# Redesigning a nanobody against a glyoxalase-like protein

The target is a Glyoxalase/Bleomycin resistance-like N-terminal domain-containing protein from Bacteroidota.

Target sequence: MNNIQFLALQPFIPSGSDFEKAKAFFTELGFTVNWSDGSYAGLEKDSCRFILQKYDQPQFAENLMLTIAVNDVAAFRDEVLARELPEKYGIRIGGIQSQPYGKEVNLIDPAGVCWHFVE

Starting nanobody, numbered sequentially along the chain: EVQLVESGGGLVQAGGSLRLSCAASGFTTNKYLMTWYRQAPGKEREWVAAIFGDGRIYYADSVKGRFTISRDNSKNTVYLQMNSLKPEDTAVYYCNVGPYNSLDEDDSYWGQGTQVTVSS

Predicted complex (target, then binder):
């Protein structure tokens, strides 16, 4: 594979029961919807990309974990709370914890997927 | 069911040594990140030593050279050897397994804690 470049990795992320609400939530986090066909949406922020899939299976969501490296977890957490995203979208966000791999805050999205934001 | 049970805490004079044990059941410690944390009264819980499933080891700056984390796969147990103890090391020490797809306050990923008290 010497001349083959892998240009991006894009996981499929379940939306939960309300695809449009999930899409709106990620837009509030700063993702842009690059394309959408009502069953899928391509989302991007900085170097992070994923495909939101209209799919509601709590067992799949609870087994999926993702890490996003960020420059400032405290500022990220403050912004999530200032925008009242837990109240608006039913998401949950934890406290900041110092881990051996960095400072971390966890977020459970509308589908139940756990996102680890790590500085 | 994941269970973590810490032991080996106690009262020790400054300069002394203790060895903490974290016995695990419901999972194998060599597949997960295992971390020792400590929490002194009125302070936030902080990590002190960690061992990854692949054997990589990390220490907080405050304990480097004094503490050693290790794992015995035959006993499914992680250890923290604490040497040259200081009064500042006084805390409840917790064992943690992670990461998991839940918020950090889920008690099922933590042991009950073991008290270490270092007298001057």
């Amino acid at each position: 594979m010497n001349n083959i470049q892998f240009l991006a990795l894009q996981p499929f992320i379940p939306s939960g029961s309300d695809f449009e609400k999930a899409k709106a939530f990620f837009t509030e986090l700063g993702f842009t919807v690059n394309w959408s066909d009502g069953s899928y949406a391509g989302l991007e922020k900085d170097s992070c990309r994923f495909i939101l899939q209209k799919y509601d299976q709590p067992q799949f969501a609870e087994n999926l974990m993702l890490t996003i490296a960020v420059n400032d977890v405290a500022a990220f957490r403050d912004e999530v709370l200032a925008r009242e995203l837990p109240e608006k979208y039913g998401i949950r966000i934890g406290g900041i914890q110092s881990q051996p791999y960095g400072k971390e805050v966890n977020l459970i999205d509308p589908a139940g997927v756990c996102w680890h934001f790590v500085e | 069911e994941v269970q973590l049970v810490e032991s080996g805490g106690g009262l020790v004079q400054a300069g002394g040594s203790l060895r903490l044990s974290c016995a695990a059941s419901g999972f194998t410690t060599n597949k997960y990140l295992m971390t020792w944390y400590r929490q002194a009264p009125g302070k936030e819980r902080e990590w002190v030593a960690a061992i990854f499933g692949d054997g990589r080891i990390y220490y907080a700056d405050s304990v480097k050279g004094r503490f050693t984390i290790s794992r015995d796969n035959s006993k499914n147990t992680v250890y923290l050897q604490m040497n040259s103890l200081k009064p500042e090391d006084t805390a409840v020490y917790y064992c943690n397994v992670g990461p998991y797809n839940s918020l950090d306050e889920d008690d099922s990923y933590w042991g009950q804690g073991t008290q270490v008290t270092v007298s001057s």

All structures and binding outcomes here are computed predictions, not measurements.

## Round 1

Q: The binder's CDR3 residue Asp104 touches target Gln97, hydrogen-bonds to Asn106 and sits near Glu104. What does p.Asp104Asn do?

A: The variant is predicted to bind better and is carried forward. Asn104 hydrogen-bonds to target Glu104 and the Asn106 backbone. The neutral amide probably replaces repulsion between two acids with a favorable contact.

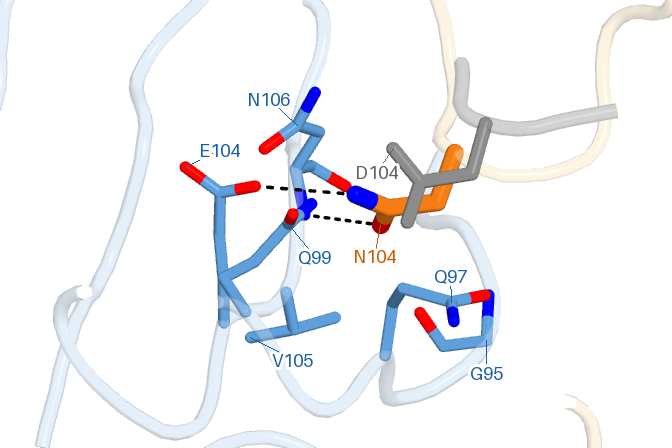
The p.Asp104Asn substitution (old side chain gray, new orange) with target residues in blue, including Glu104 and Asn106. Dashes in these pictures mark polar contacts in a single prediction; some don't hold up in repeat predictions, and the text doesn't count them.

## Round 2

Q: In CDR3, Tyr100, Ser102 and Glu105 hydrogen-bond to target His116, Asn106 and Gly95, respectively, while Asp106 has no stable partner. What follows from p.Tyr100Arg, p.Ser102Leu, p.Glu105Pro and p.Asp106Thr?

A: This is a far poorer predicted binder than the best design so far. It cannot be placed reliably on the target, so contacts offer no explanation.

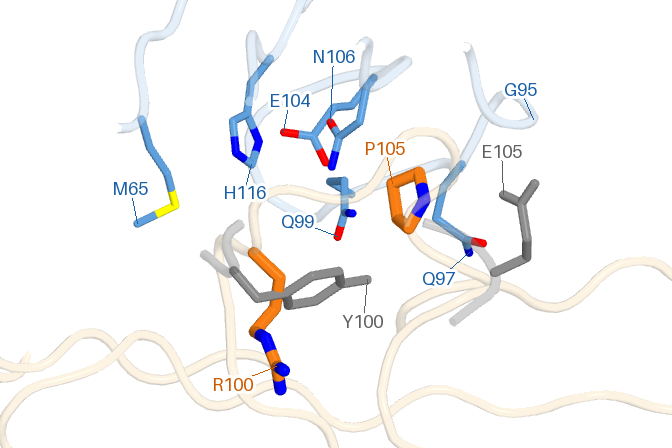
The p.Glu105Pro and p.Tyr100Arg substitutions, overlaid on the earlier pose, with target Gly95 and His116.

## Round 3

Q: Binder Tyr58 (CDR2) and Gly98 (CDR3) lack lasting contacts, Tyr100 bonds to target His116, and binder Asn101 meets target Glu62 and Met65. How do p.Tyr58Trp, p.Gly98Gln, p.Tyr100Trp and p.Asn101Arg fare?

A: They give a better predicted binder, and all four stay. In a shifted pose, Trp58 rests on target Pro100 and Tyr101, and Gln98 hydrogen-bonds to target Gln97 and Gln99. Trp100 covers target Met65, Leu66, Cys114 and His116 and bonds to the Cys114 backbone. Arg101 touches target Glu62 and bonds to the Gly112 backbone. Greater nonpolar burial may help, but no substitution can be credited alone.

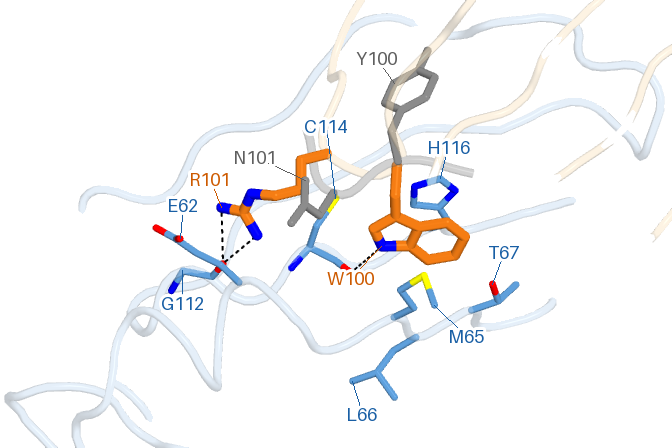
The p.Tyr100Trp and p.Asn101Arg substitutions with target Glu62, Met65, Gly112 and Cys114.

## Round 4

Q: Phe52 in CDR2 lies against target Met65, while binder Asp106 has no regular contact. What about p.Phe52Arg with p.Asp106Glu?

A: The design is predicted to bind better, so both are kept. Arg52 lies against target Tyr101, and binder Tyr32 gains target Met65 and His116. Binder Glu106 finds no partner. Arginine may suit the aromatic ring, though its effect is not isolated.

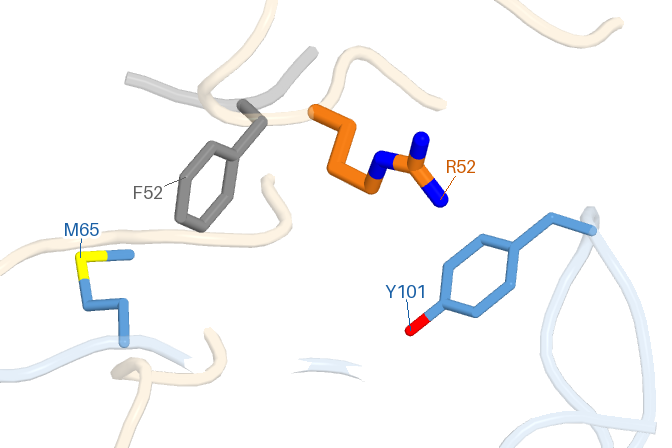
The p.Phe52Arg substitution with target Met65 and Tyr101.

## Round 5

Q: Binder Leu33 (CDR1) and Arg52 touch target Tyr101, Ala50 (CDR2) touches target Pro100, and Arg101 bonds to the target backbone at Glu62 and Gly112. What happens with p.Leu33Ile, p.Ala50Ile, p.Arg52Ser and p.Arg101Met?

A: Predicted binding is much worse. Ile50 still meets target Pro100, but Ile33 and Ser52 largely let go of target Tyr101. Binder Met101 packs without hydrogen bonds. Either loss could matter.

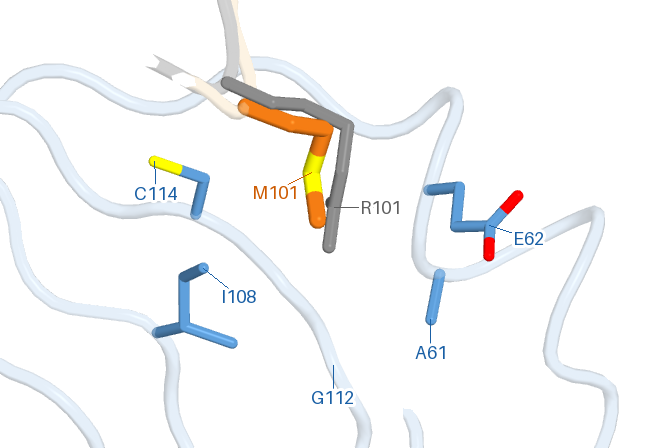
The p.Arg101Met substitution with target Glu62, Ile108 and Cys114.

## Round 6

Q: Binder Arg101 lies along target Glu62 and makes those two backbone bonds. What does p.Arg101Val do alone?

A: It yields a poorer predicted binder. Valine touches target Glu62 and Cys114 but forms neither bond, suggesting that arginine's reach and hydrogen-bond donors are useful here.

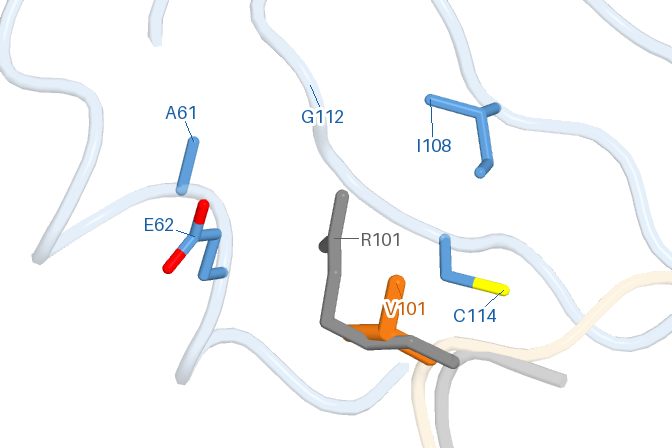
The p.Arg101Val substitution with target Glu62, Gly112 and Cys114.

## Round 7

Q: Binder Leu103 sits against target Arg92, Asn106 and Ile108, the Ser102 backbone bonds to target Asn106, and binder Leu33 and Arg101 are as before. How do p.Leu33Val, p.Arg101Lys, p.Ser102Thr and p.Leu103Met perform?

A: The combination is predicted to bind far worse. Thr102 and Met103 preserve the old contacts, but Lys101 loses arginine's hydrogen bonds and Val33 only grazes target Tyr101. These losses are plausible causes but cannot be separated.

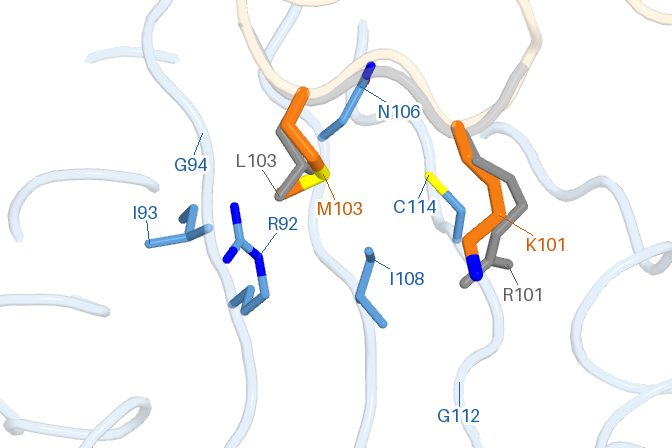
The p.Leu103Met and p.Arg101Lys substitutions with target Arg92, Ile108 and Cys114.

## Round 8

Q: Binder Ile57 has no stable partner, Trp58 and Trp100 hold their round 3 contacts, and Asn104 now meets target Gly94 and Gly95. What comes of p.Ile57Thr, p.Trp58Phe, p.Trp100Tyr and p.Asn104Gly?

A: A much poorer predicted binder results. Thr57 and Phe58 leave their contacts unchanged, Tyr100 trades packing against target Leu66 for a hydrogen bond, and Gly104 loses the bond to target Gly95. The CDR3 pair seems the likelier cause, with glycine perhaps loosening the loop.

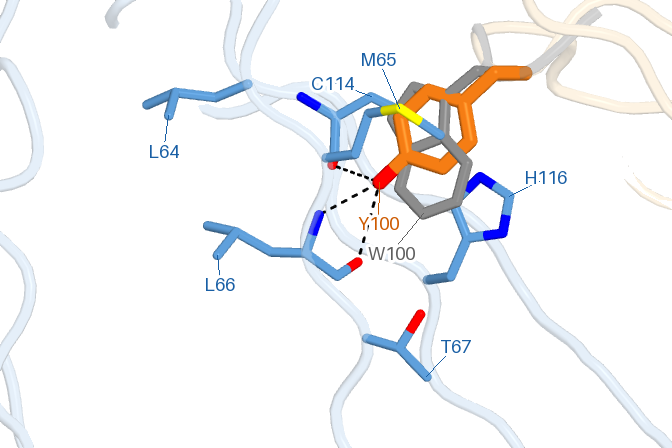
The p.Trp100Tyr substitution with target Met65, Leu66, Cys114 and His116.

## Round 9

Q: Binder Leu103 nestles among target Arg92, Asn106 and Ile108, and its backbone bonds to target Gln97. What is the effect of p.Leu103Tyr?

A: The variant is predicted to bind far worse. Tyrosine touches target Arg92, Gly94 and Asn106 but loses Ile108 and the Gln97 bond. Neighboring binder residues also lose hydrogen bonds, so the bulky ring probably displaces the loop.

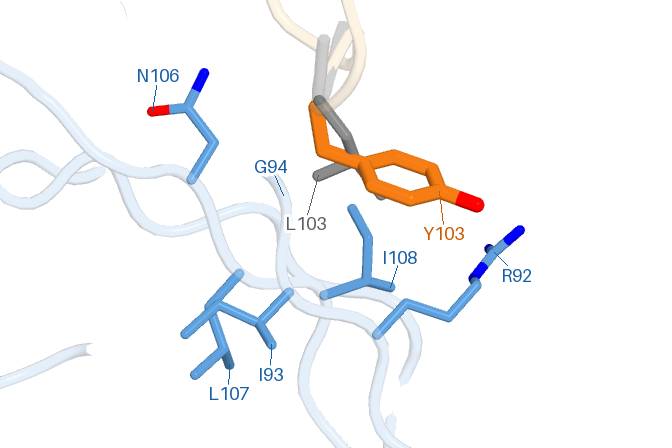
The p.Leu103Tyr substitution with target Arg92, Asn106 and Ile108.

## Round 10

Q: Binder Ala50 rests against target Pro100. How does p.Ala50Thr compare?

A: This is a better predicted binder and becomes the best design so far. Thr50 keeps the same partner, while binder Gln98 regains a bond to target Gln97 and Arg101 loses one to target Glu62. Threonine may fit more snugly, but the contacts do not clearly explain the gain.

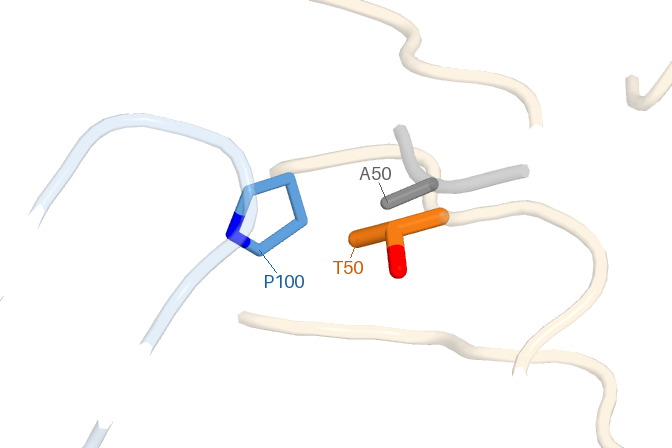
The p.Ala50Thr substitution with target Pro100.

## Round 11

Q: Binder Leu33 touches target Tyr101, while Arg101, Ser102 and Asn104 bond to target Gly112, Asn106 and Gly95, respectively. What do p.Leu33Ala, p.Arg101Tyr, p.Ser102Ala and p.Asn104His bring?

A: Predicted binding is far worse. Ala102 and His104 maintain their bonds, but Ala33 loses contact and the binder's new Tyr101 only brushes target Ile108 and Cys114. Binder positions 33 and 101 are again the suspects.

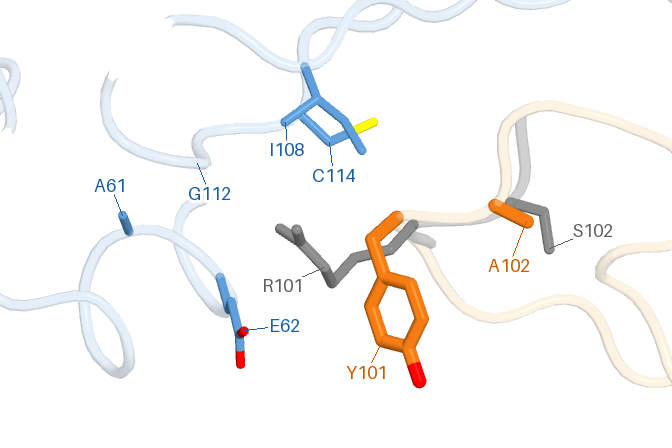
The p.Arg101Tyr and p.Ser102Ala substitutions with target Glu62, Ile108 and Gly112.

## Round 12

Q: Binder Leu103 now contacts target Leu107 as well as Arg92, Asn106 and Ile108. What does p.Leu103Phe change?

A: It makes a much poorer predicted binder. Phenylalanine meets target Arg92, Gly94 and Ile108 but loses Asn106, Leu107 and the Gln97 bond. As with tyrosine, a flat ring seems to fit less well than branched leucine.

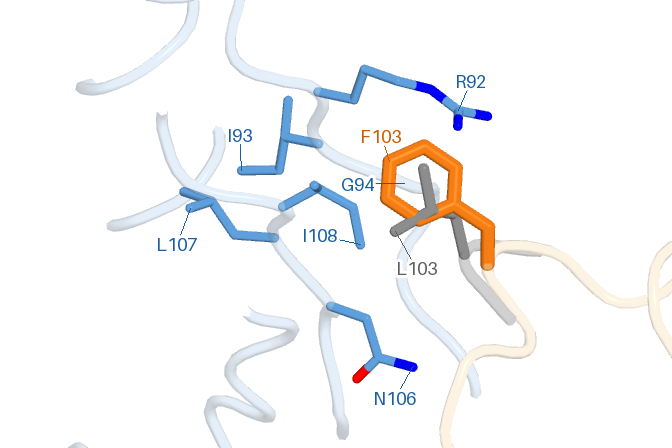
The p.Leu103Phe substitution with target Arg92, Asn106, Leu107 and Ile108.

## Round 13

Q: Binder Arg52 touches target Tyr101, while Trp100, Arg101 and Asn104 bond to the target backbone at Cys114, Gly112 and Gly95. What about p.Arg52Phe, p.Trp100Tyr, p.Arg101Asn and p.Asn104Gly?

A: This design is predicted to bind far worse, and no dependable pose emerges. Three substitutions reverse changes from favorable rounds, which may contribute, but there are no contacts to confirm it.

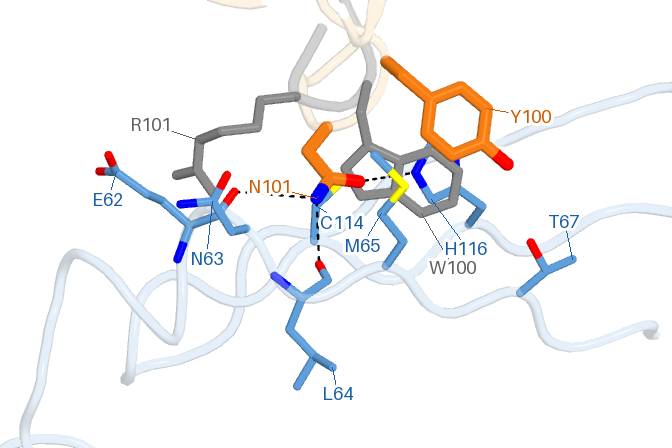
The p.Trp100Tyr and p.Arg101Asn substitutions with target Glu62, Met65 and His116.

## Round 14

Q: With binder Arg52 against target Tyr101 and binder Leu103 beside target Ile108, how do p.Arg52Leu and p.Leu103Gln fare?

A: The pair gives a far poorer predicted binder. Leu52 hardly reaches target Tyr101, and Gln103 exchanges leucine's partners for target Gly94 and Gly95. A polar amide probably suits leucine's site poorly, though either substitution could be responsible.

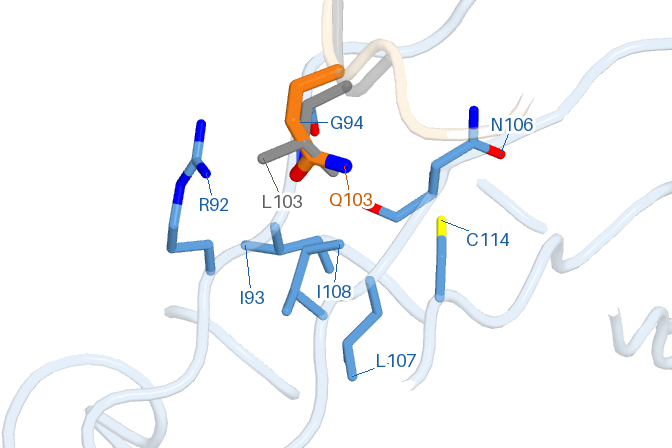
The p.Leu103Gln substitution with target Arg92, Gly94 and Ile108.

## Round 15

Q: Binder Trp58 covers target Pro100 and Tyr101, and Leu103 occupies its site by target Ile108. What follows from p.Trp58Phe and p.Leu103His?

A: The variant is predicted to bind much worse. Its placement is too uncertain to read contacts from, although the result fits the pattern for rings at binder position 103.

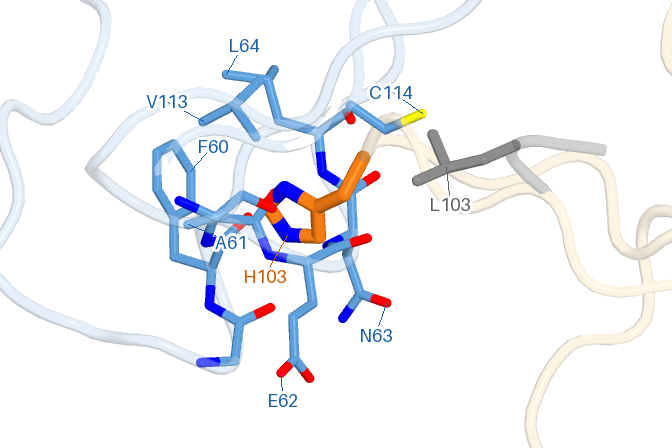
The p.Leu103His substitution, overlaid on the earlier pose, with target Glu62, Gly112 and Cys114.

## Round 16

Q: Binder Trp100 spans target Met65, Leu66, Cys114 and His116 and bonds to the Cys114 backbone. What does p.Trp100Phe do?

A: It produces a far poorer predicted binder. Phenylalanine keeps the other partners but loses target Leu66 and the Cys114 bond, and binder Asn30 and Tyr32 disengage. Tryptophan probably works by combining a broad ring with a hydrogen-bond donor.

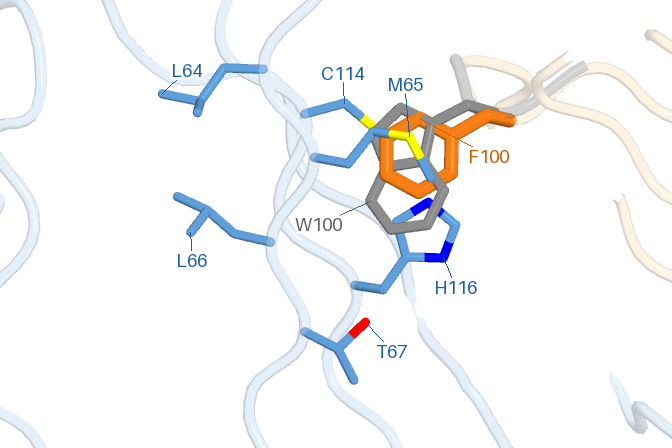
The p.Trp100Phe substitution with target Met65, Leu66, Cys114 and His116.

## What the target wants

The best design overall comes from round 10 and is predicted to bind far better than the start, with a confidently modelled interface. It carries p.Ala50Thr, p.Phe52Arg, p.Tyr58Trp, p.Gly98Gln, p.Tyr100Trp, p.Asn101Arg, p.Asp104Asn and p.Asp106Glu.

Final sequence: EVQLVESGGGLVQAGGSLRLSCAASGFTTNKYLMTWYRQAPGKEREWVATIRGDGRIWYADSVKGRFTISRDNSKNTVYLQMNSLKPEDTAVYYCNVQPWRSLNEEDSYWGQGTQVTVSS

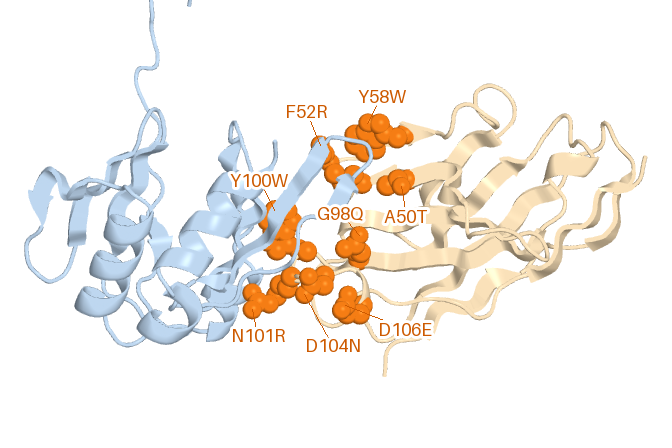
The final complex, target pale blue and binder pale orange, with side chains that differ from the start as orange spheres.

The predictions favor an interface carried by CDR3. Single substitutions support tryptophan at binder position 100 over the target's Met65 and Cys114 patch, arginine at 101 reaching the target backbone, leucine at 103 beside target Ile108, and neutral asparagine rather than aspartate at 104.

Around target Pro100 and Tyr101, they favor binder Thr50 together with Leu33, Arg52 and Trp58. The evidence for those last three, and for Gln98, comes only from combined substitutions.

They argue against aromatic rings at binder position 103, a smaller ring at 100, and side chains at 101 that give up arginine's hydrogen bonding. Less certainly, they also disfavor shortening Leu33, a polar residue at 103 and glycine at 104.